Client: How does an antibody grip a surface where charged side chains sit among isoleucines and exposed strand backbone? My target is a lipoyl-binding domain-containing protein from Bacillaceae.

Target sequence: MEHDEIITSPYHGIIKEIIIKENAKIDEGEPLFIIQTLTGENKAIKVGIRGSVQSIEVQVGDEVIPGMVLTYVKDESFIV

Starting Fv: VH: QITLKESGPTLVKPTQTLTLTCTFSGFSLSESAGGVSWIRQPPGKALEWLASIYSDDLKSYNPSLKSRLTVTKDTSKNQVVLTMTNMDPVDTATYYCAREYWLAFDYWGQGTLVTVSS VL: DIQMTQSPSSLSTSVGDRVTITCRASQDIDNLLAWYQQKPGKAPKLLIYDASKLQSGVASRFSGSGSGTDFTFTISSLQPEDVATYFCQQGYITPSTFGQGTKLEIK

The predicted pose of the binder on its target:
């Protein structure tokens, strides 16, 4: 994965929304996922790169834990 | 062209069950982004969120009303159905369905006034 | 539940004036706050989401700012069509909750 960024969950919770689609372009700071924590808080997962979504490893309703892979993003911030 | 429209009875007697249908177009609940939410507004009062339903049948209910609410979907018809049991005059309100996206409600139906008369 | 408190409850001002409405959450909601406009007899319309992001198709005179517990909604130059009630909403924790609204009128 020479230019792929691995996006993992920092939270234990349930995937509530998946904002991105496979092969979609994303801009820096865009939300990718909404995770509802066990205490009921909604957390937006965002990234600081521009790129394209390679694959989405989770579905709405999945339980996730810290470190679990959510998506792979091809980093296109350096490509002209 | 995202649209939503509420349908169902406008007059309900106390203790009866209210069933409302939201028919929408321009998006699908087979997609993993977004959901459909039910929100009500008593005359002259603040909006109150009731329930939401998402792509993989994930559901969320207002805890204060959870025992009275059921939300279901028919993805092939682009419909969401709200059922609310044991209606009371205090439940008189305009009922809206809306698309939930990024935790906000970006498109709304016109609403339907449901009057609960004793 | 998170209580959303708006100020003022009503406001009467002139066309062209700058309008400021505030919303205060009873606890930290990060930036997961939205602003809506509701005209009499109509459904709410989303104007601002994520505290400061303008919804597509919404006039640029509308803006929002803030994070945590204190949020501000601004109309830079009031227009006649802006007569409405304005509501804030938090999406941070279930149940999602709304402010009581601010009625905006023109003198």
């Amino acid at each position: 994965m020479e230019h792929d960024e691995i996006i993992t969950s920092p939270y234990h919770g349930i995937i509530k929304e998946i904002i991105i689609k496979e092969n979609a372009k994303i801009d820096e700071g865009e939300p990718l996922f909404i995770i509802q924590t066990l205490t009921g808080e909604n957390k937006a997962i965002k990234v600081g790169i521009r790129g394209s979504v390679q694959s989405i490893e989770v579905q709405v309703g999945d339980e996730v834990i810290p470190g679990m892979v959510l998506t792979y993003v091809k980093d296109e911030s350096f490509i002209v | 062209q995202i649209t939503l429209k509420e349908s169902g009875p406008t007059l309900v007697k106390p203790t009866q069950t209210l069933t409302l249908t939201c028919t929408f177009s321009g998006f699908s609940l087979s997609e993993s982004a977004g959901g459909v939410s039910w929100i009500r507004q008593p005359p002259g009062k603040a909006l109150e969120w009731l329930a939401s339903i998402y792509s993989d049948d994930l559901k969320s209910y207002n805890p204060s009303l959870k025992s009275r609410l059921t939300v279901t979907k028919d993805t092939s018809k682009n419909q969401v159905v709200l059922t609310m049991t044991n209606m009371d005059p205090v439940d008189t309100a305009t009922y809206y369905c809306a698309r939930e996206y990024w935790l906000a409600f970006d498109y709304w139906g016109q609403g339907t006034l449901v009057t609960v008369s004793s | 539940d998170i209580q959303m408190t708006q100020s003022p409850s009503s406001l009467s001002t002139s066309v062209g004036d700058r309008v400021t409405i505030t919303c205060r959450a009873s606890q930290d909601i990060d930036n997961l706050l939205a602003w809506y406009q509701q005209k009499p007899g109509k459904a709410p319309k989303l104007l601002i989401y994520d505290a400061s992001k303008l919804q597509s198709g919404v006039a640029s005179r509308f803006s929002g700012s803030g994070s945590g517990t204190d949020f501000t909604f601004t109309i830079s130059s009031l227009q006649p069509e802006d007569v409405a009630t304005y509501f804030c909403q938090q999406g941070y924790i279930t149940p999602s909750t709304f402010g009581q609204g601010t009625k905006l009128e023109i003198k």

Consultant: It has to satisfy polar groups while covering their greasy neighbours. Every structure and change in binding I describe is computed, not measured. Binder residues carry VH or VL, the rest are the target's, and numbering is sequential along each chain.

Client: Before I order VH S32R, VH L103Q and VL Y92E together, do they hurt binding?

Consultant: Yes, predicted binding suffers badly. Originally, VH Ser32 pairs backbones with Ile18, VH Leu103 rests against Lys16, Ile34 and Asn42, and VL Tyr92 hydrogen-bonds to Glu41, Asn42 and Lys43. The variant cannot be placed reliably, so its contacts are unknown, and no single swap takes the blame.

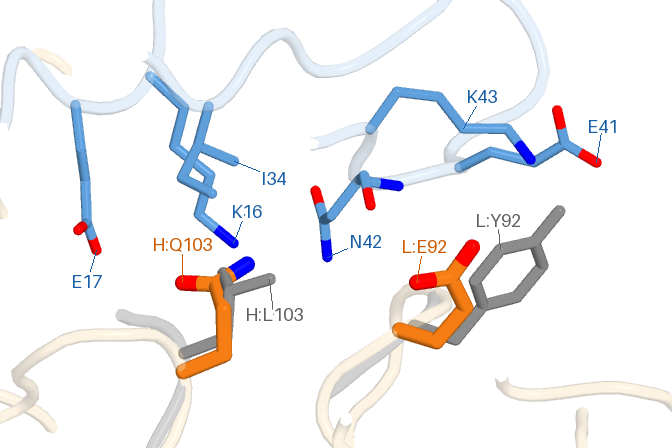
VL Y92E and VH L103Q near target Lys16, Ile34, Glu41 and Asn42, with old side chains gray, new ones orange and target residues blue. Throughout, dashed lines are the polar contacts of just the one model drawn; some don't hold up in repeat predictions, and the text doesn't count them.

Client: Were the binder to carry only VH L103G, how would it fare?

Consultant: Likely far worse than the start. No dependable bound structure emerges, but glycine removes the side chain that lies against Lys16, Ile34 and Asn42, so I infer that this packing matters.

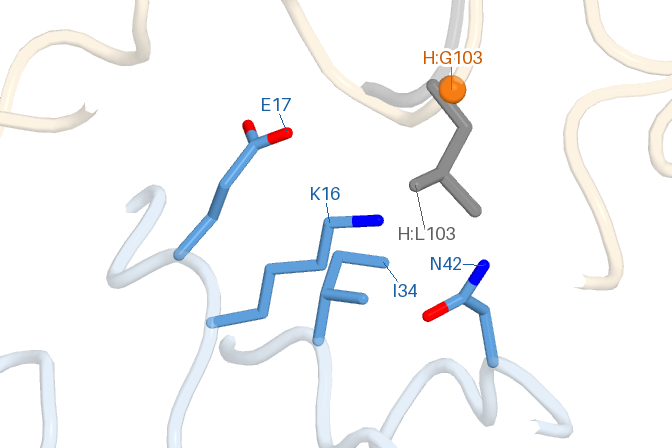
VH L103G, laid onto the earlier design's pose, with target Lys16, Glu17, Ile34 and Asn42.

Client: So if I introduce VH S55W, VH W102D and VL D50L, does binding go down?

Consultant: Yes, it is predicted to drop steeply, leaving the binding mode uncertain. Beforehand, VH Ser55 grazes Val60, VH Trp102 covers Pro31 and Ile34, and VL Asp50 forms a salt bridge with Lys46. A charge on that greasy patch could be costly, but the swaps aren't separated.

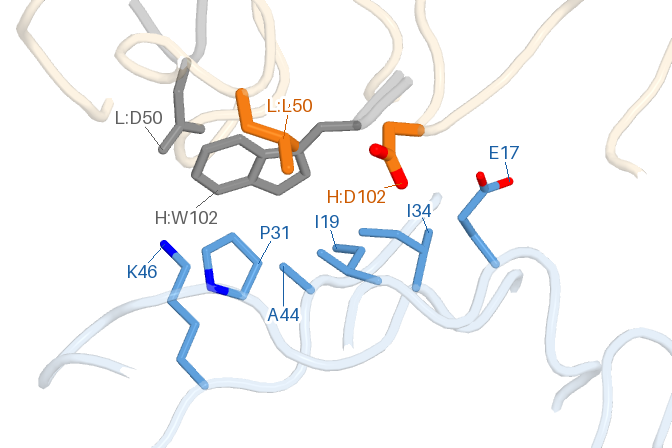
VH W102D and VL D50L near target Pro31, Ile34 and Lys46.

Client: Does VH W102L improve binding, or is it a liability?

Consultant: It improves predicted binding and carries forward. Leucine keeps the backbone hydrogen bond to Glu17 and sits against Ile19 and Pro31, where tryptophan meets Pro31 and Ile34. A smaller aliphatic group may fit this patch better. The gain comes despite losing the salt bridge between VL Asp50 and Lys46.

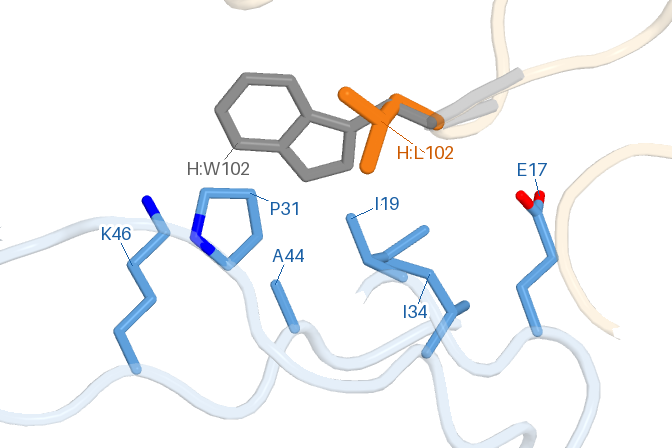
VH W102L with target Glu17, Ile19, Pro31 and Ile34.

Client: Does that design bind better with VH L103I?

Consultant: No, it is modelled as worse. Isoleucine keeps Ile34 and Asn42 and gains a backbone bond to Glu17, but lets go of Lys16. Despite some added VL packing, VH Gly34 loses its backbone bond to Glu17 and VH Glu100 its salt bridge with Lys16. Branching nearer the backbone may shift the loop.

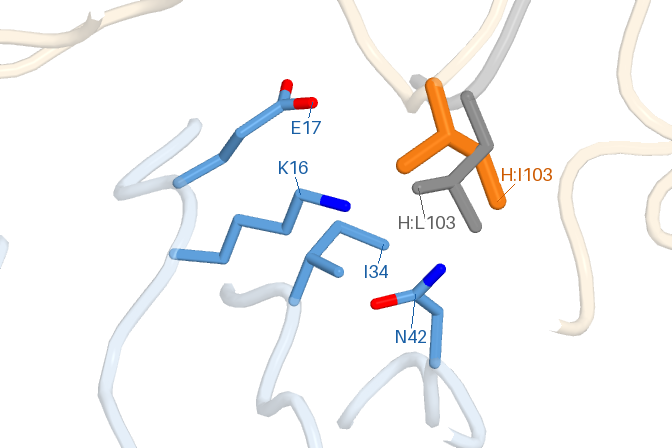
VH L103I with target Lys16, Glu17, Ile34 and Asn42.

Client: Would VH S32N make a stronger or weaker candidate?

Consultant: Neither; it is predicted to be equivalent, so serine stays. Both residues touch Ile18 and pair with its backbone. Asparagine also reaches Val60, without evident benefit.

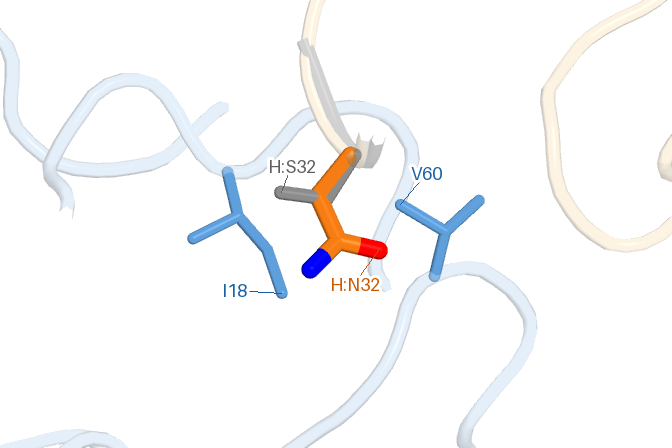
VH S32N with target Ile18 and Val60.

Client: Before VH Y101H goes on the order sheet, does it hurt binding?

Consultant: No, it is expected to help, and it joins VH W102L in the best design so far. Tyrosine leans on Ile19, whereas histidine hydrogen-bonds to Glu17. VH Glu100 also stops crowding Glu17 with its own negative charge. Histidine seems to give that target carboxylate a well-placed partner.

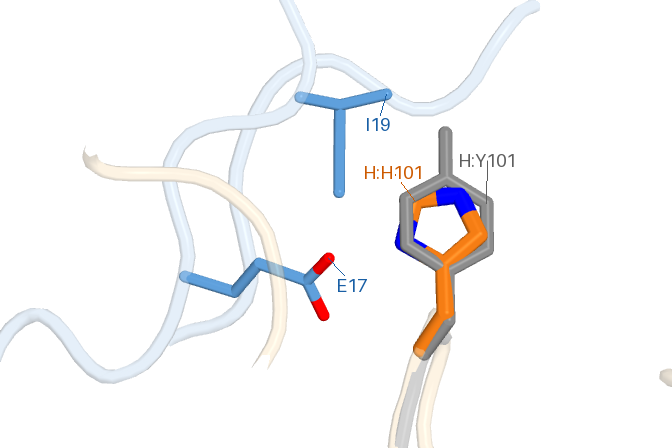
VH Y101H with target Glu17 and Ile19.

Client: How would VH L58I, VL N31T and VL Y92R fare against that design?

Consultant: Likely far worse. VH Leu58 nestles against Ile14, Lys16 and Val60, while isoleucine only skims Val60 and Gly61. VL Thr31 turns a marginal contact with Lys46 into a hydrogen bond, and VL Asp50 regains its salt bridge. VL Arg92 pairs with Glu41 but brings positive charge near Lys43, tyrosine's hydrogen-bond partner. VH Ser32 and VH Gly34 lose their backbone bonds to Ile18 and Glu17. The new polar contacts apparently cannot repay the combined losses.

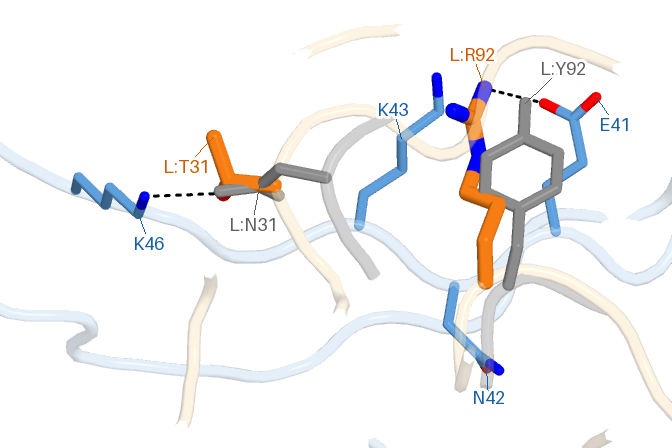
VL Y92R and VL N31T with target Glu41, Asn42, Lys43 and Lys46.

Client: If I introduce VL G91A, does binding go down?

Consultant: No, computed binding holds steady, and glycine stays. Either residue bonds to Asn42 through its backbone. The methyl seems tolerated, though neighbouring VL Tyr92 loses a backbone bond to Asn42.

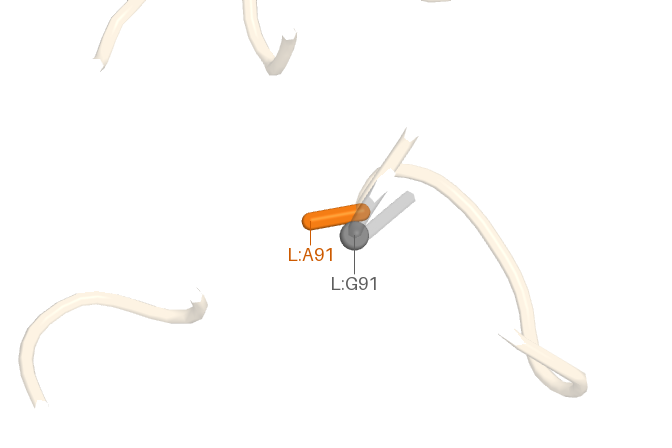
VL G91A, with no target residue close enough to be drawn.

Client: Is VH H101L an improvement or a liability?

Consultant: A predicted liability. Leucine cannot make histidine's side-chain bond to Glu17 and hardly reaches it or Ile19. VH Glu100 again sits near Glu17 and loses its Lys16 salt bridge. VH Gly34 loses its bond to Glu17, and VL Ile93 comes off Gly40.

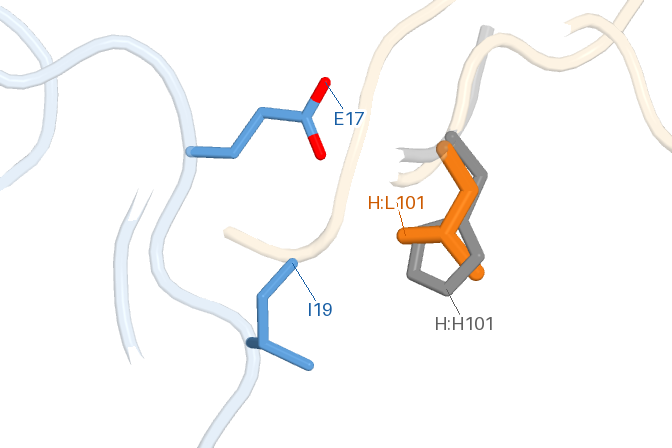
VH H101L with target Glu17 and Ile19.

Client: Does the binder do better with VL Y92F?

Consultant: No, about the same by prediction, so tyrosine stays. Phenylalanine keeps the packing against Glu41 and the backbone pairing with Asn42, while losing the Lys43 hydrogen bond and another to Asn42. The hydroxyl looks dispensable.

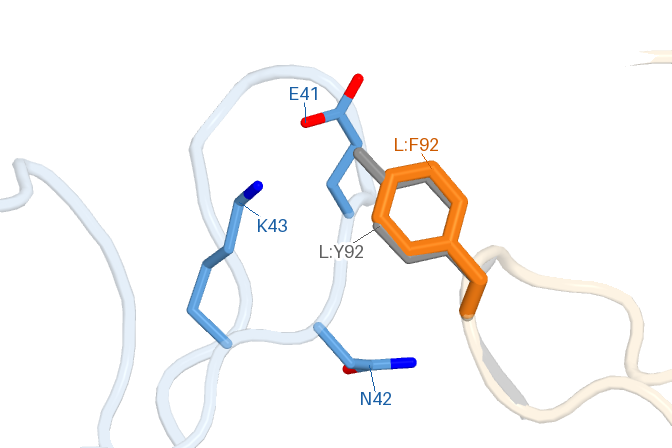
VL Y92F with target Glu41, Asn42 and Lys43.

Client: Would the VL T94Q variant be stronger or weaker?

Consultant: Neither; it is modelled as equivalent and isn't kept. Glutamine preserves threonine's hydrogen bond to Gln36 and adds backbone pairing with Gly40. VH Leu58 picks up Gly61, but VL Tyr92 loses a backbone bond to Asn42, so the changes may cancel.

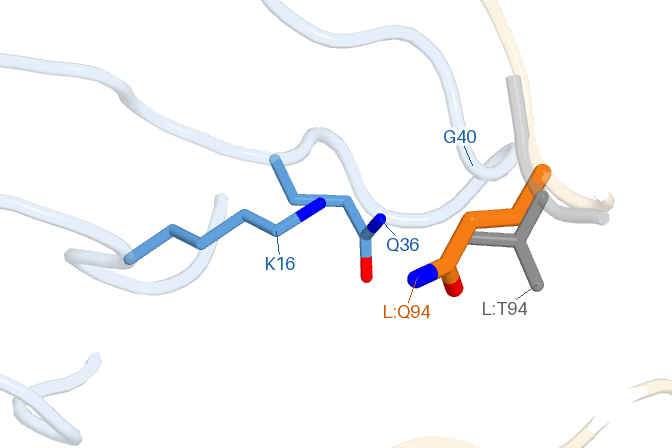
VL T94Q with target Lys16, Gln36 and Gly40.

Client: Before I order VH H101N, does it hurt binding?

Consultant: Yes, predicted binding suffers greatly. Asparagine is polar, yet it only brushes Glu17 and Ile19, perhaps lacking histidine's reach. The Glu17 bonds from this position and VH Gly34 vanish, and VH Glu100 trades its Lys16 salt bridge for proximity to Glu17. The contacts don't explain why the penalty exceeds leucine's.

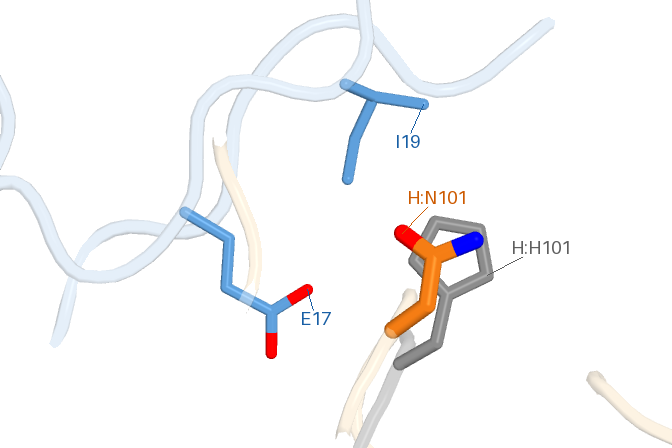
VH H101N with target Glu17 and Ile19.

Client: Suppose a round combines VH S32G, VH S55A and VH S60N. How would that fare?

Consultant: Likely better than the best design so far, and all three carry forward. VH Gly32 gives up packing against Ile18 but keeps the backbone pairing. VH Ala55 settles onto Val60, which serine scarcely meets. VH Asn60 hydrogen-bonds to Lys16 and Gln36, where serine has no steady contact. A methyl suits valine and an amide suits those polar groups, but no swap can be credited alone.

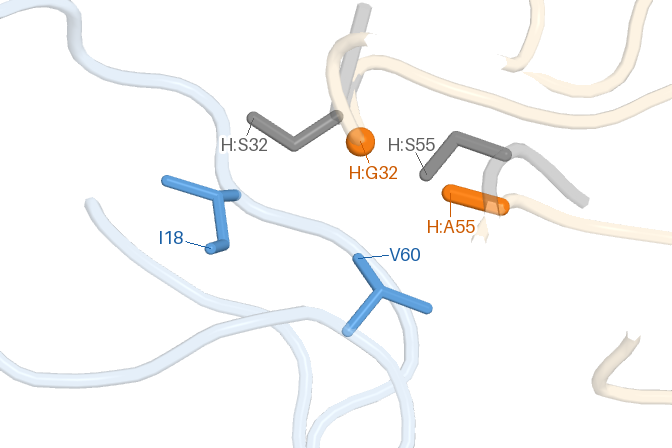
VH S32G and VH S55A with target Ile18 and Val60.

Client: And if I add VH H101R, does binding go down?

Consultant: Yes, it is expected to drop. Histidine here bonds to Glu17 and touches Ile19, while arginine barely engages either, despite a charge complementary to glutamate. VH Gly34 loses its Glu17 bond, and VH Glu100 again lies near Glu17. Fit seems to count for more than charge.

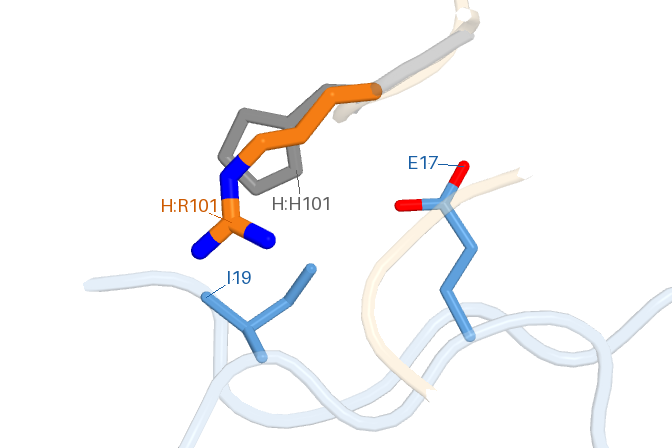
VH H101R with target Glu17 and Ile19.

Client: Which design comes out best overall?

Consultant: The one with VH S32G, S55A, S60N, Y101H and W102L, and VL unchanged. It is predicted to bind far better than the start, with a confidently modelled interface.

Its sequence: VH: QITLKESGPTLVKPTQTLTLTCTFSGFSLSEGAGGVSWIRQPPGKALEWLASIYADDLKNYNPSLKSRLTVTKDTSKNQVVLTMTNMDPVDTATYYCAREHLLAFDYWGQGTLVTVSS VL: DIQMTQSPSSLSTSVGDRVTITCRASQDIDNLLAWYQQKPGKAPKLLIYDASKLQSGVASRFSGSGSGTDFTFTISSLQPEDVATYFCQQGYITPSTFGQGTKLEIK

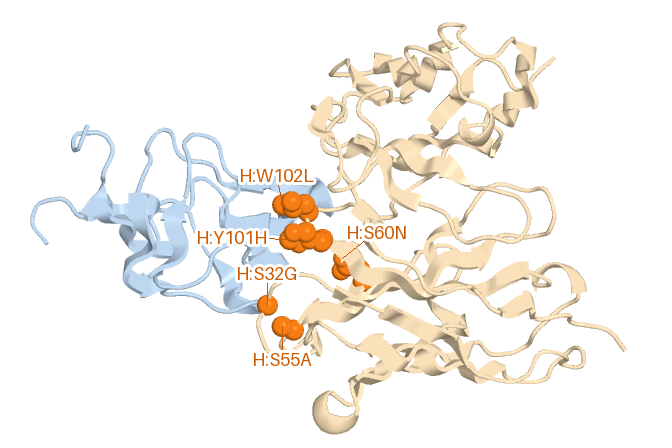
The whole final complex, with the target pale blue, the binder pale orange and side chains that differ from the start as orange spheres.

Client: So what does this target want from a binder?

Consultant: The predictions favor well-placed polar partners for Lys16 and Glu17, surrounded by modest aliphatic side chains. In the third VH binding loop, that means VH Glu100 pairing with Lys16, VH His101 bonding to Glu17, VH Leu102 against Ile19 and Pro31, and VH Leu103 against Ile34 and Asn42. As a group, they also favor VH Gly32 at Ile18's backbone, small nonpolar VH Ala55 at Val60, and the amide of VH Asn60 at Lys16 and Gln36. VH Tyr54 and VH Leu58 add packing around Lys16.

VL positions 91 to 94 hold Gln36 and the stretch from Gly40 to Lys43, partly through backbone, and accept alanine at 91, phenylalanine at 92 or glutamine at 94.

The predictions disfavor glycine or isoleucine at VH 103, and leucine, asparagine or arginine at VH 101. Combinations introducing new charges also fare poorly, though the charges aren't isolated as the cause. Be wary of any new contact that comes at the expense of the bonds around Lys16, Glu17 and Ile18.